# Mutations in a minibinder against the ribonuclease P protein component

The binder, a 70-residue miniprotein, covered a face of the ribonuclease P protein component made of β-strands, a short helix and adjoining loops, where exposed nonpolar side chains lie among arginines and lysines. All structures were computed, and each effect on binding was judged from a prediction model's assessment of the interface, not measured.

Target sequence: MSSAGLPREARLRRPGEFAALRNSSGRAGGRCFHLRYRDNELGGARLGLAISKRVSKRAVERNRIKRLVRESFRRVRHRLPAIDLMVMAREQAAGVPGPELLGELEALWQKLPTRTTDPAEPLKRSDGPSTIER

Starting binder sequence: PKEYSDEELIEIIRRLIAELKRAGSAEEAERIYDRMEDIVAGQSKISDTAFALFFQFMAIYHRRRARFAQ

Structure prediction before any mutation:
């Protein structure tokens, strides 16, 4: 089964990336997910996931939820500032139909900042100078 | 459901961090990781302090995973 089109550079993988989230500045949550995030300085949003066996002991079901989260994130990633996000499924995600999970995820993305206006974080791609002012 | 108070959760996470630091194999580290994920999935609320510890755990886990893969 292939990835939901989320490139490797948009995924949290390195120890330092997780260590930086200890100082996360933002949080959101709903019935099915916890979400924590912080600004990064890399020009694009990145996603980390944790889907416990407590949500489902079936790997197929856990992979389905991972795909839903990744696909939902991929569709909004271009609107997000350069933040690292960690999405952690709650046990209440167990057995929830895909449309309901997606609805919660979309609501959670709306709680995130859109295009950064933080003076310490330029939003542009790494190949050009730019700042976004508020 | 095993909903812990904030103080209980913090203590459990600190203990899991200590266990992870002492893990002698990739298999042991994976079992400890699974326990951490299960605990977090069961909580309706997680304080900023508990999340900071969880992310410390995640950093240690990914560091050890990279080393076991070498």
């Amino acid at each position: 089964m292939s990835s939901a089109g989320l490139p490797r550079e948009a995924r949290l993988r390195r120890p330092g990336e997780f260590a930086a989230l200890r100082n996360s500045s933002g949080r959101a949550g709903g019935r099915c997910f916890h979400l924590r995030y912080r600004d990064n300085e890399l020009g694009g949003a990145r996603l980390g996931l944790a889907i416990s066996k407590r949500v489902s002991k079936r790997a197929v079901e856990r992979n389905r939820i991972k795909r839903l989260v990744r696909e939902s994130f991929r569709r909004v990633r271009h609107r997000l500032p350069a933040i690292d996000l960690m999405v952690m499924a709650r046990e209440q995600a167990a057995g929830v139909p895909g449309p309901e999970l997606l609805g919660e995820l979309e609501a959670l993305w709306q709680k995130l900042p859109t295009r950064t206006t933080d003076p310490a974080e330029p939003l542009k791609r790494s190949d050009g100078p730019s700042t976004i002012e508020r | 459901p095993k909903e812990y108070s904030d103080e209980e959760l913090i203590e459990i996470i600190r203990r899991l961090i200590a266990e992870l630091k002492r893990a002698g194999s990739a298999e042991e580290a994976e079992r400890i990781y699974d326990r951490m994920e299960d605990i977090v999935a069961g909580q309706s609320k997680i304080s900023d302090t508990a999340f900071a510890l969880f992310f410390q755990f995640m950093a240690i886990y990914h560091r050890r995973r990279a080393r076991f893969a070498q």

Binder helix 2 lay along target Ala50 to Arg54 and reached Glu91. Helix 3 crossed the target's strands at His34, Arg36, Met86 and Met88 and its helix from Pro15 to Arg22. Each mutant was compared with the parent sequence, meaning the best design at that point.

## A41I

With A41I, the modelled interface deteriorated. Binder Ala41, in helix 2, had touched target Arg54 and formed a backbone-to-backbone hydrogen bond with Glu91. Isoleucine instead met target Ala50, Ser52 and Met88, while binder Ile46 lost target His34. The branched side chain probably kept the backbones apart.

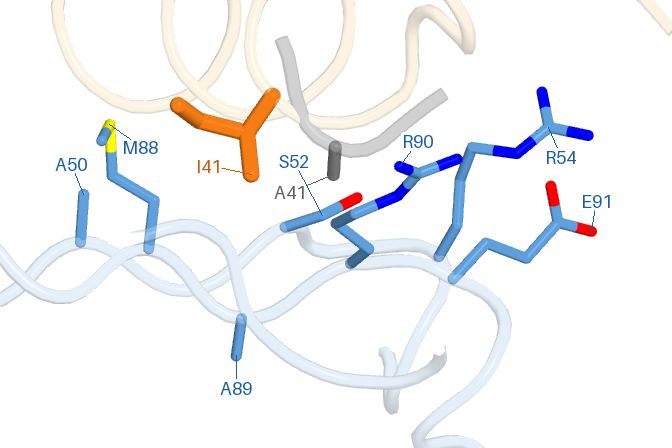
A41I beside target Ala50, Ser52, Arg54, Met88 and Glu91, with the old side chain gray, the new one orange and target residues blue. Here and below, any dashes link polar atoms that lie close in one sampled model; the description keeps to bonds found in a majority of the models.

## E37M/S44R/F55D

E37M/S44R/F55D was predicted to be strongly deleterious, and the binder could not be placed reliably. Its Phe55, in helix 3, had rested against target Leu21, Arg22, Arg36 and Met86. Burying aspartate there would probably be costly, although the mutations in helix 2 and the following loop may have contributed.

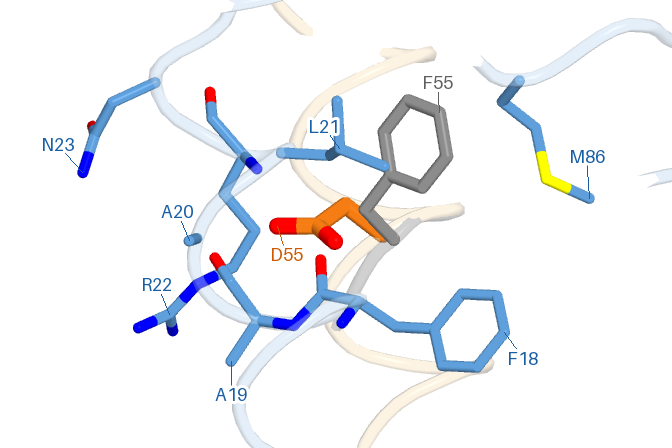
F55D overlaid on the parent pose, near target Leu21, Arg22 and Met86.

## E37Y/A41K/Q43V

E37Y/A41K/Q43V was expected to hurt binding severely and gave no dependable binding mode. Binder Glu37 had lain against target Ala50 and Ser52, and loop residue Gln43 had hydrogen-bonded through its backbone to target His34. Tyrosine and lysine may have crowded helix 2, with lysine also bringing positive charge near target Arg54.

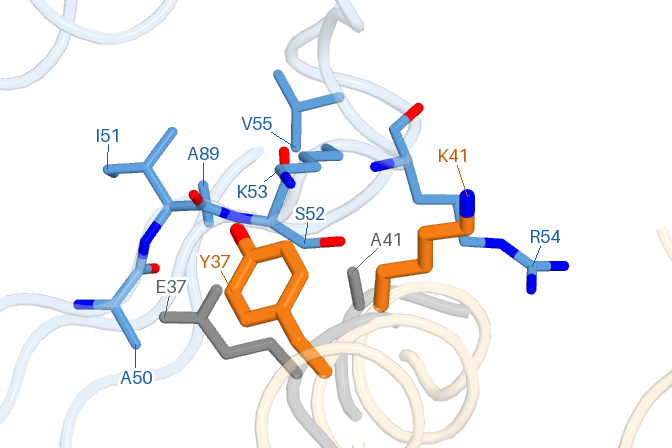
E37Y/A41K overlaid on the parent pose, near target Ala50, Ser52 and Arg54.

## F51S/A52D/R63I

F51S/A52D/R63I, all in helix 3, was predicted to be deleterious. Binder Phe51 had covered target His34, Arg36 and Met88, whereas serine only grazed Met86. Binder Asp52 traded contact with target Arg22 for a salt bridge to Arg38, and binder position 63 lost target Pro15. The binder shifted, gaining contacts along helix 2 but losing its backbone hydrogen bonds to target His34 and Glu91. Removing the ring may have loosened an anchor.

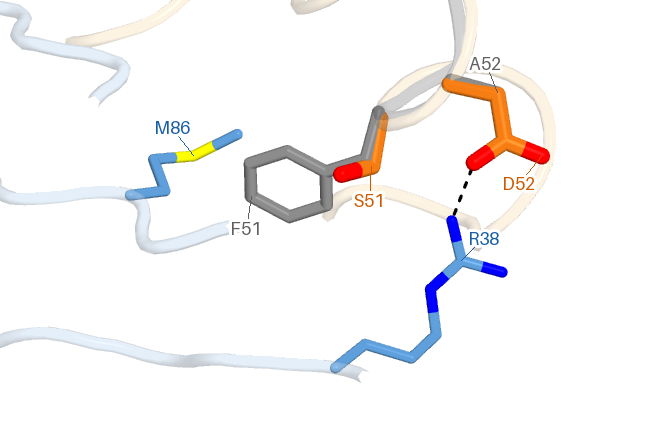
F51S/A52D near target Arg38 and Met86, with the parent binder overlaid on the new pose.

## E37Q/F55E/A59Y

After E37Q/F55E/A59Y, the modelled interface deteriorated sharply, leaving the binder's placement uncertain. An acid again replaced binder Phe55, and tyrosine replaced Ala59, which had fitted against target Pro15, Phe18 and Ala19. Buried charge and crowding were both plausible causes.

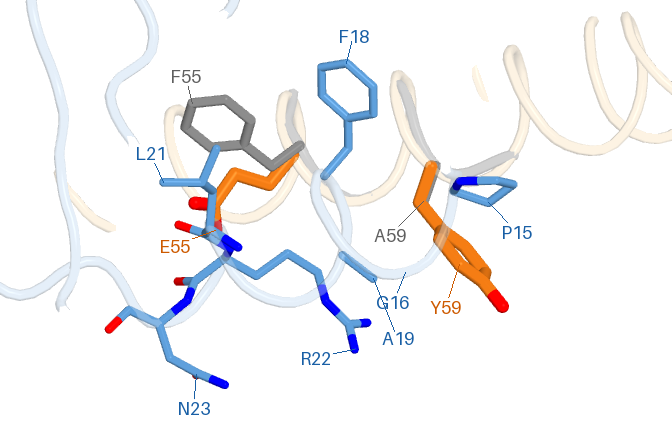
F55E/A59Y overlaid on the parent pose, near target Pro15, Phe18, Ala19 and Arg22.

## E37R

E37R alone was predicted to be strongly deleterious, and no trustworthy complex emerged. Binder Glu37 had contacted target Ala50 and Ser52, near Lys53 and Arg54. A long, positive side chain was probably repelled by this basic stretch.

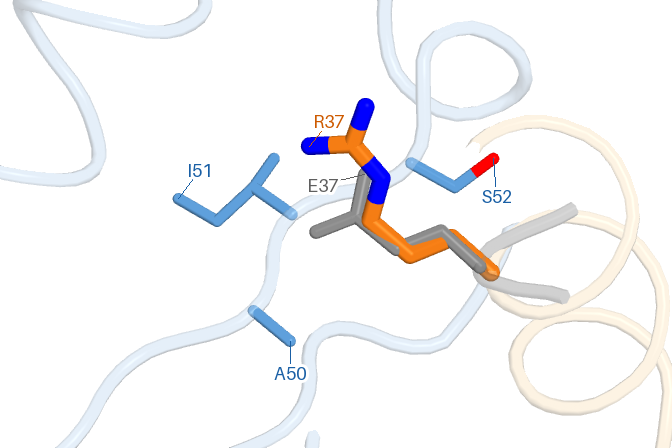
E37R beside target Ala50, Ile51 and Ser52.

## A41R/F51W/A59E

A41R/F51W/A59E was expected to hurt greatly, with no clear binding arrangement. Two binder alanines that had sat close to the target, one by Arg54 and one by Phe18, became larger and charged. Either could have disrupted the fit, and the tryptophan's own effect could not be separated.

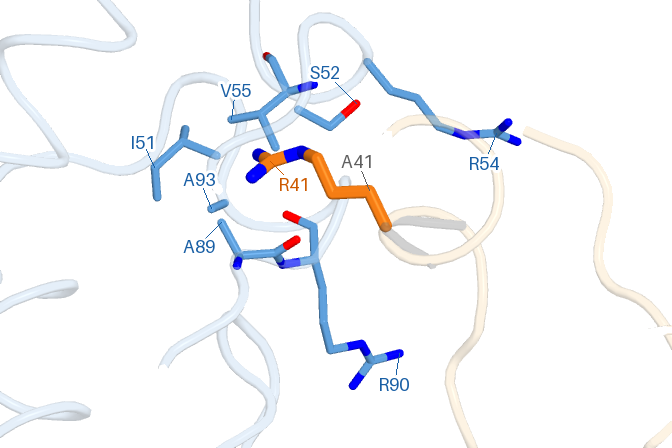
A41R overlaid on the parent pose, near target Ser52, Arg54 and Arg90.

## F51W

With F51W alone, the modelled interface improved, and this mutant became the parent sequence. Tryptophan met the same target residues as phenylalanine: His34, Arg36 and Met88. Its broader ring presumably covered them more fully. The preceding mutant's loss therefore probably arose from one or both alanine replacements.

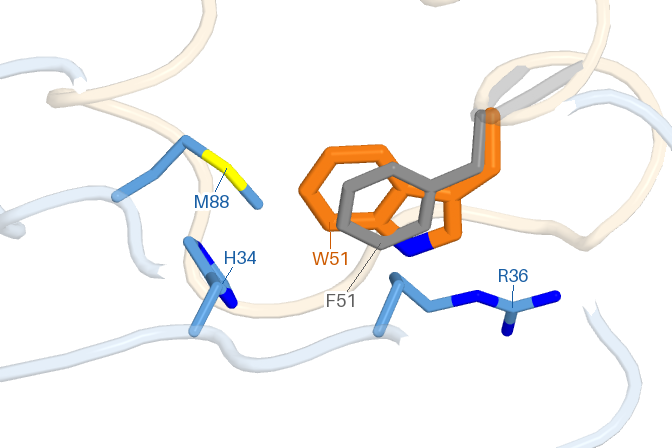
F51W beside target His34, Arg36 and Met88.

## K2P/E37L/R65Q

K2P/E37L/R65Q was predicted to be beneficial and was carried forward. Binder Leu37 kept glutamate's contacts with target Ala50 and Ser52, perhaps fitting there without the cost of burying a charge. Binder Lys2 had brushed target Arg54, whereas neither Pro2 nor Gln65 made lasting contact. Removing two positive charges may also have suited the basic target, but no mutation was isolated.

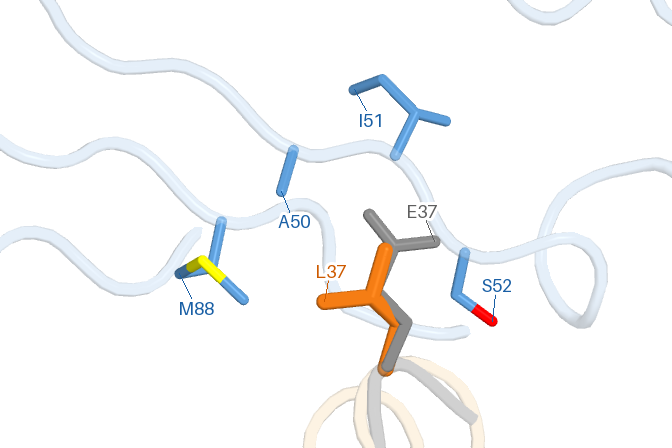
E37L beside target Ala50, Ile51, Ser52 and Met88.

## P2Q/D34I/D38Y

P2Q/D34I/D38Y made the modelled interface deteriorate greatly, and no binding mode was well supported. In helix 2, binder Asp34 had formed a salt bridge with target Lys53, while binder Asp38 had hydrogen-bonded to target Ser52 and the backbone of Lys53 and Arg54. Losing both carboxylates probably released this loop; binder Pro2 had no stable contact to lose.

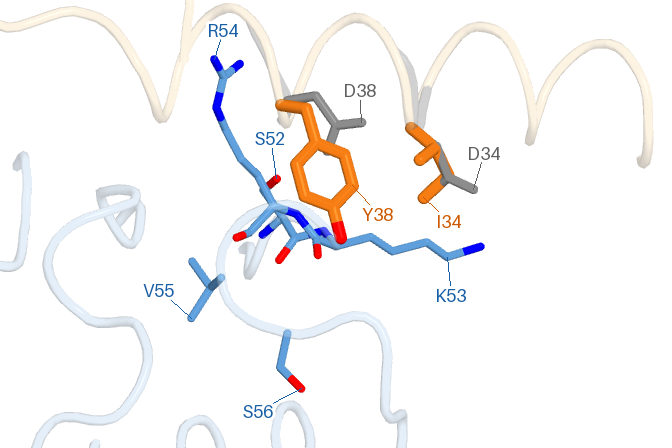
D34I/D38Y overlaid on the parent pose, near target Ser52, Lys53 and Arg54.

## V40Q/A41T/W51Q

V40Q/A41T/W51Q was expected to hurt substantially and left the complex poorly defined. Binder Val40 had only skimmed target His34 and Met88, but binder Trp51 had covered both. Glutamines probably served this patch poorly, and threonine put a branched side chain at binder position 41, beside the backbone bond to target Glu91.

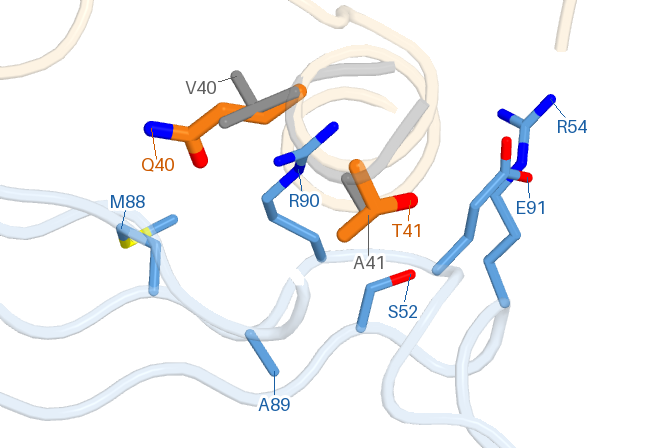
V40Q/A41T overlaid on the parent pose, near target Met88, Arg90 and Glu91.

## D34W/G42N/H62F

For D34W/G42N/H62F, the predicted effect was strongly deleterious. The binder moved: its Trp34 grazed target Leu49 in place of the Lys53 salt bridge, and its position 62 left target Pro15 and Phe18 for Arg46. Binder Asn42 gained a hydrogen bond to target Ser52, but binder Asp38 lost bonds to Ser52 and Arg54. The new contacts apparently did not compensate.

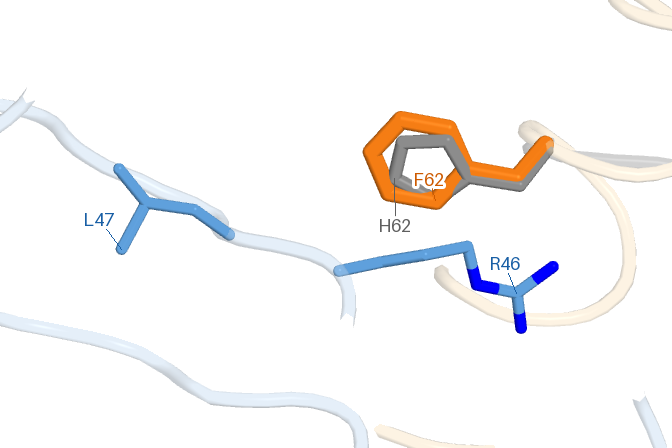
H62F near target Arg46 and Leu47, with the parent binder overlaid on the new pose.

## A41W/A52D/H62V

With A41W/A52D/H62V, the modelled interface deteriorated severely, and the binder had no reliable position. Tryptophan was probably too large to replace binder Ala41 beside target Arg54 and Arg90. Binder Ala52 and His62 were also replaced, possibly disturbing their contacts along the target helix.

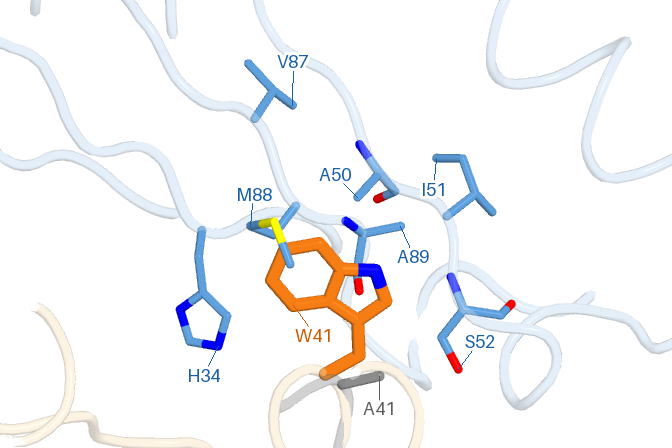
A41W overlaid on the parent pose, near target Ala50, Ser52 and Met88.

## L37Y/A52W/F54I

L37Y/A52W/F54I was predicted to be highly deleterious, yielding no credible placement. Large rings replaced binder Leu37, beside target Ala50 and Ser52, and binder Ala52, beside target Arg22. Binder Phe54 meanwhile lost the ring that had met target Met88. The mutant may have combined crowding with a gap.

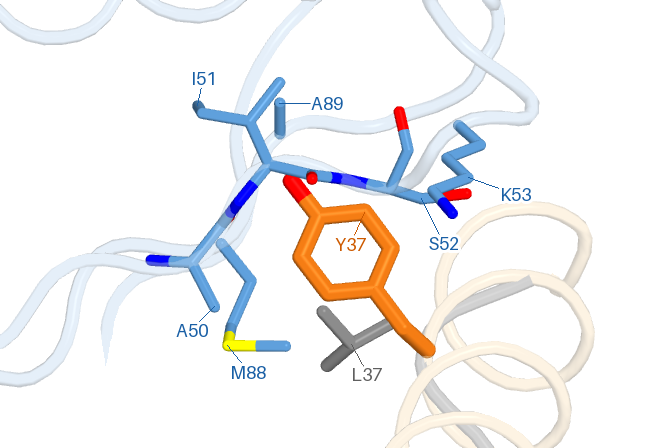
L37Y overlaid on the parent pose, near target Ala50, Ser52 and Met88.

## V40L/R63A/A66E

V40L/R63A/A66E was expected to help and became the parent sequence. In helix 2, binder Leu40 settled against target Met88, which valine had scarcely reached. In helix 3, binder Ala63 retained contact with target Pro15, and binder Glu66 gained it. Closer packing and a more negative binder could both have contributed.

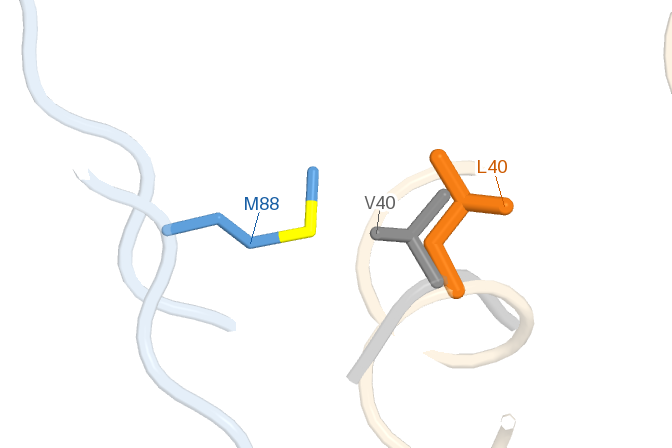
V40L beside target Met88.

## S44T/W51Y/F55L

S44T/W51Y/F55L caused the modelled interface to deteriorate sharply, with no dependable arrangement. Binder Ser44 had been peripheral, but its Trp51 and Phe55 had together spanned the target's strands and helix, both touching target Arg36. Even these conservative mutations may have left too little surface to cover that region.

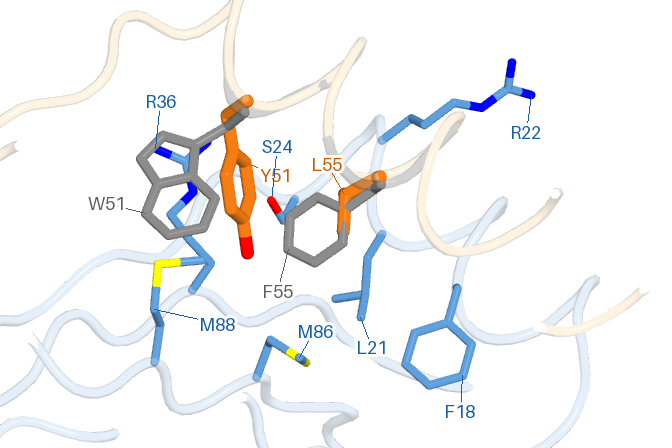
W51Y/F55L overlaid on the parent pose, near target Leu21, Arg22, Arg36, Met86 and Met88.

## P1W/A41N/G42N

P1W/A41N/G42N was predicted to be strongly deleterious. Binder Asn41 hydrogen-bonded to the backbone of target Ala89, replacing alanine's contact with Arg90 and backbone bond to Glu91. Binder Pro1 had rested on target Arg54, which the new tryptophan and the asparagine at binder position 42 only brushed. As with A41I, enlarging position 41 may have prevented close backbone approach.

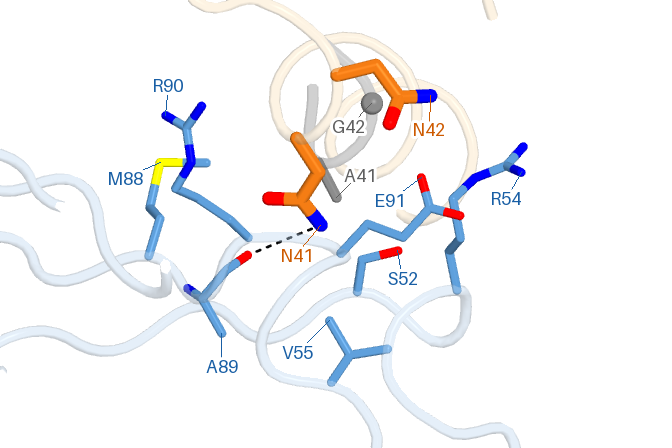
A41N/G42N beside target Arg54, Ala89, Arg90 and Glu91.

## The resulting design

The best design carried K2P/E37L/V40L/F51W/R63A/R65Q/A66E. Its interface was modelled with confidence and was predicted to be far better than that of the starting binder.

Final binder sequence: PPEYSDEELIEIIRRLIAELKRAGSAEEAERIYDRMLDILAGQSKISDTAWALFFQFMAIYHARQERFAQ

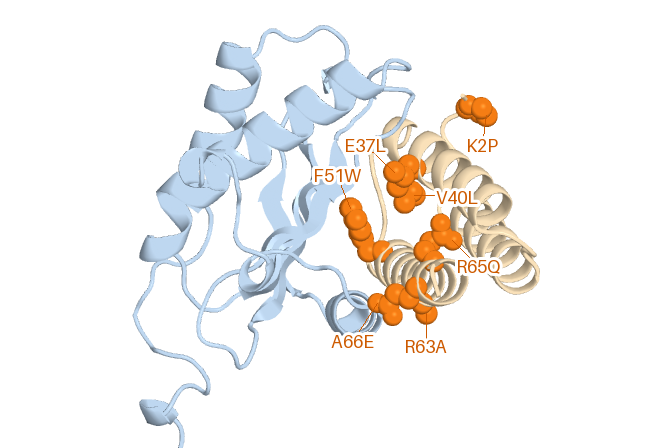
The final complex, with the target pale blue, the binder pale orange and side chains that differ from the start as orange spheres.

## What the predictions favored

On binder helix 3, the predictions favored large aromatic side chains: Trp51 over target His34, Arg36 and Met88, and Phe55 between the target's strands and helix. Only F51W was shown to improve the model on its own. Binder Leu40 and Phe54 added nonpolar cover for target Met88, and binder Ala59 fitted closely against the target helix.

On helix 2, they favored leucine at position 37 and alanine at 41, where every mutant with a larger residue fared worse. Binder acids complemented the basic surroundings, with Asp34 and Asp38 holding the target loop from Ser52 to Arg54, and the unmutated Asp48 pairing with target Arg27 and Arg36.

The predictions disfavored arginine at binder position 37 and bulk at 41. On evidence from combined mutations only, they also disfavored tyrosine at 37, smaller or polar residues at 51 and 55, larger residues at 59, and loss of the aspartates at 34 and 38.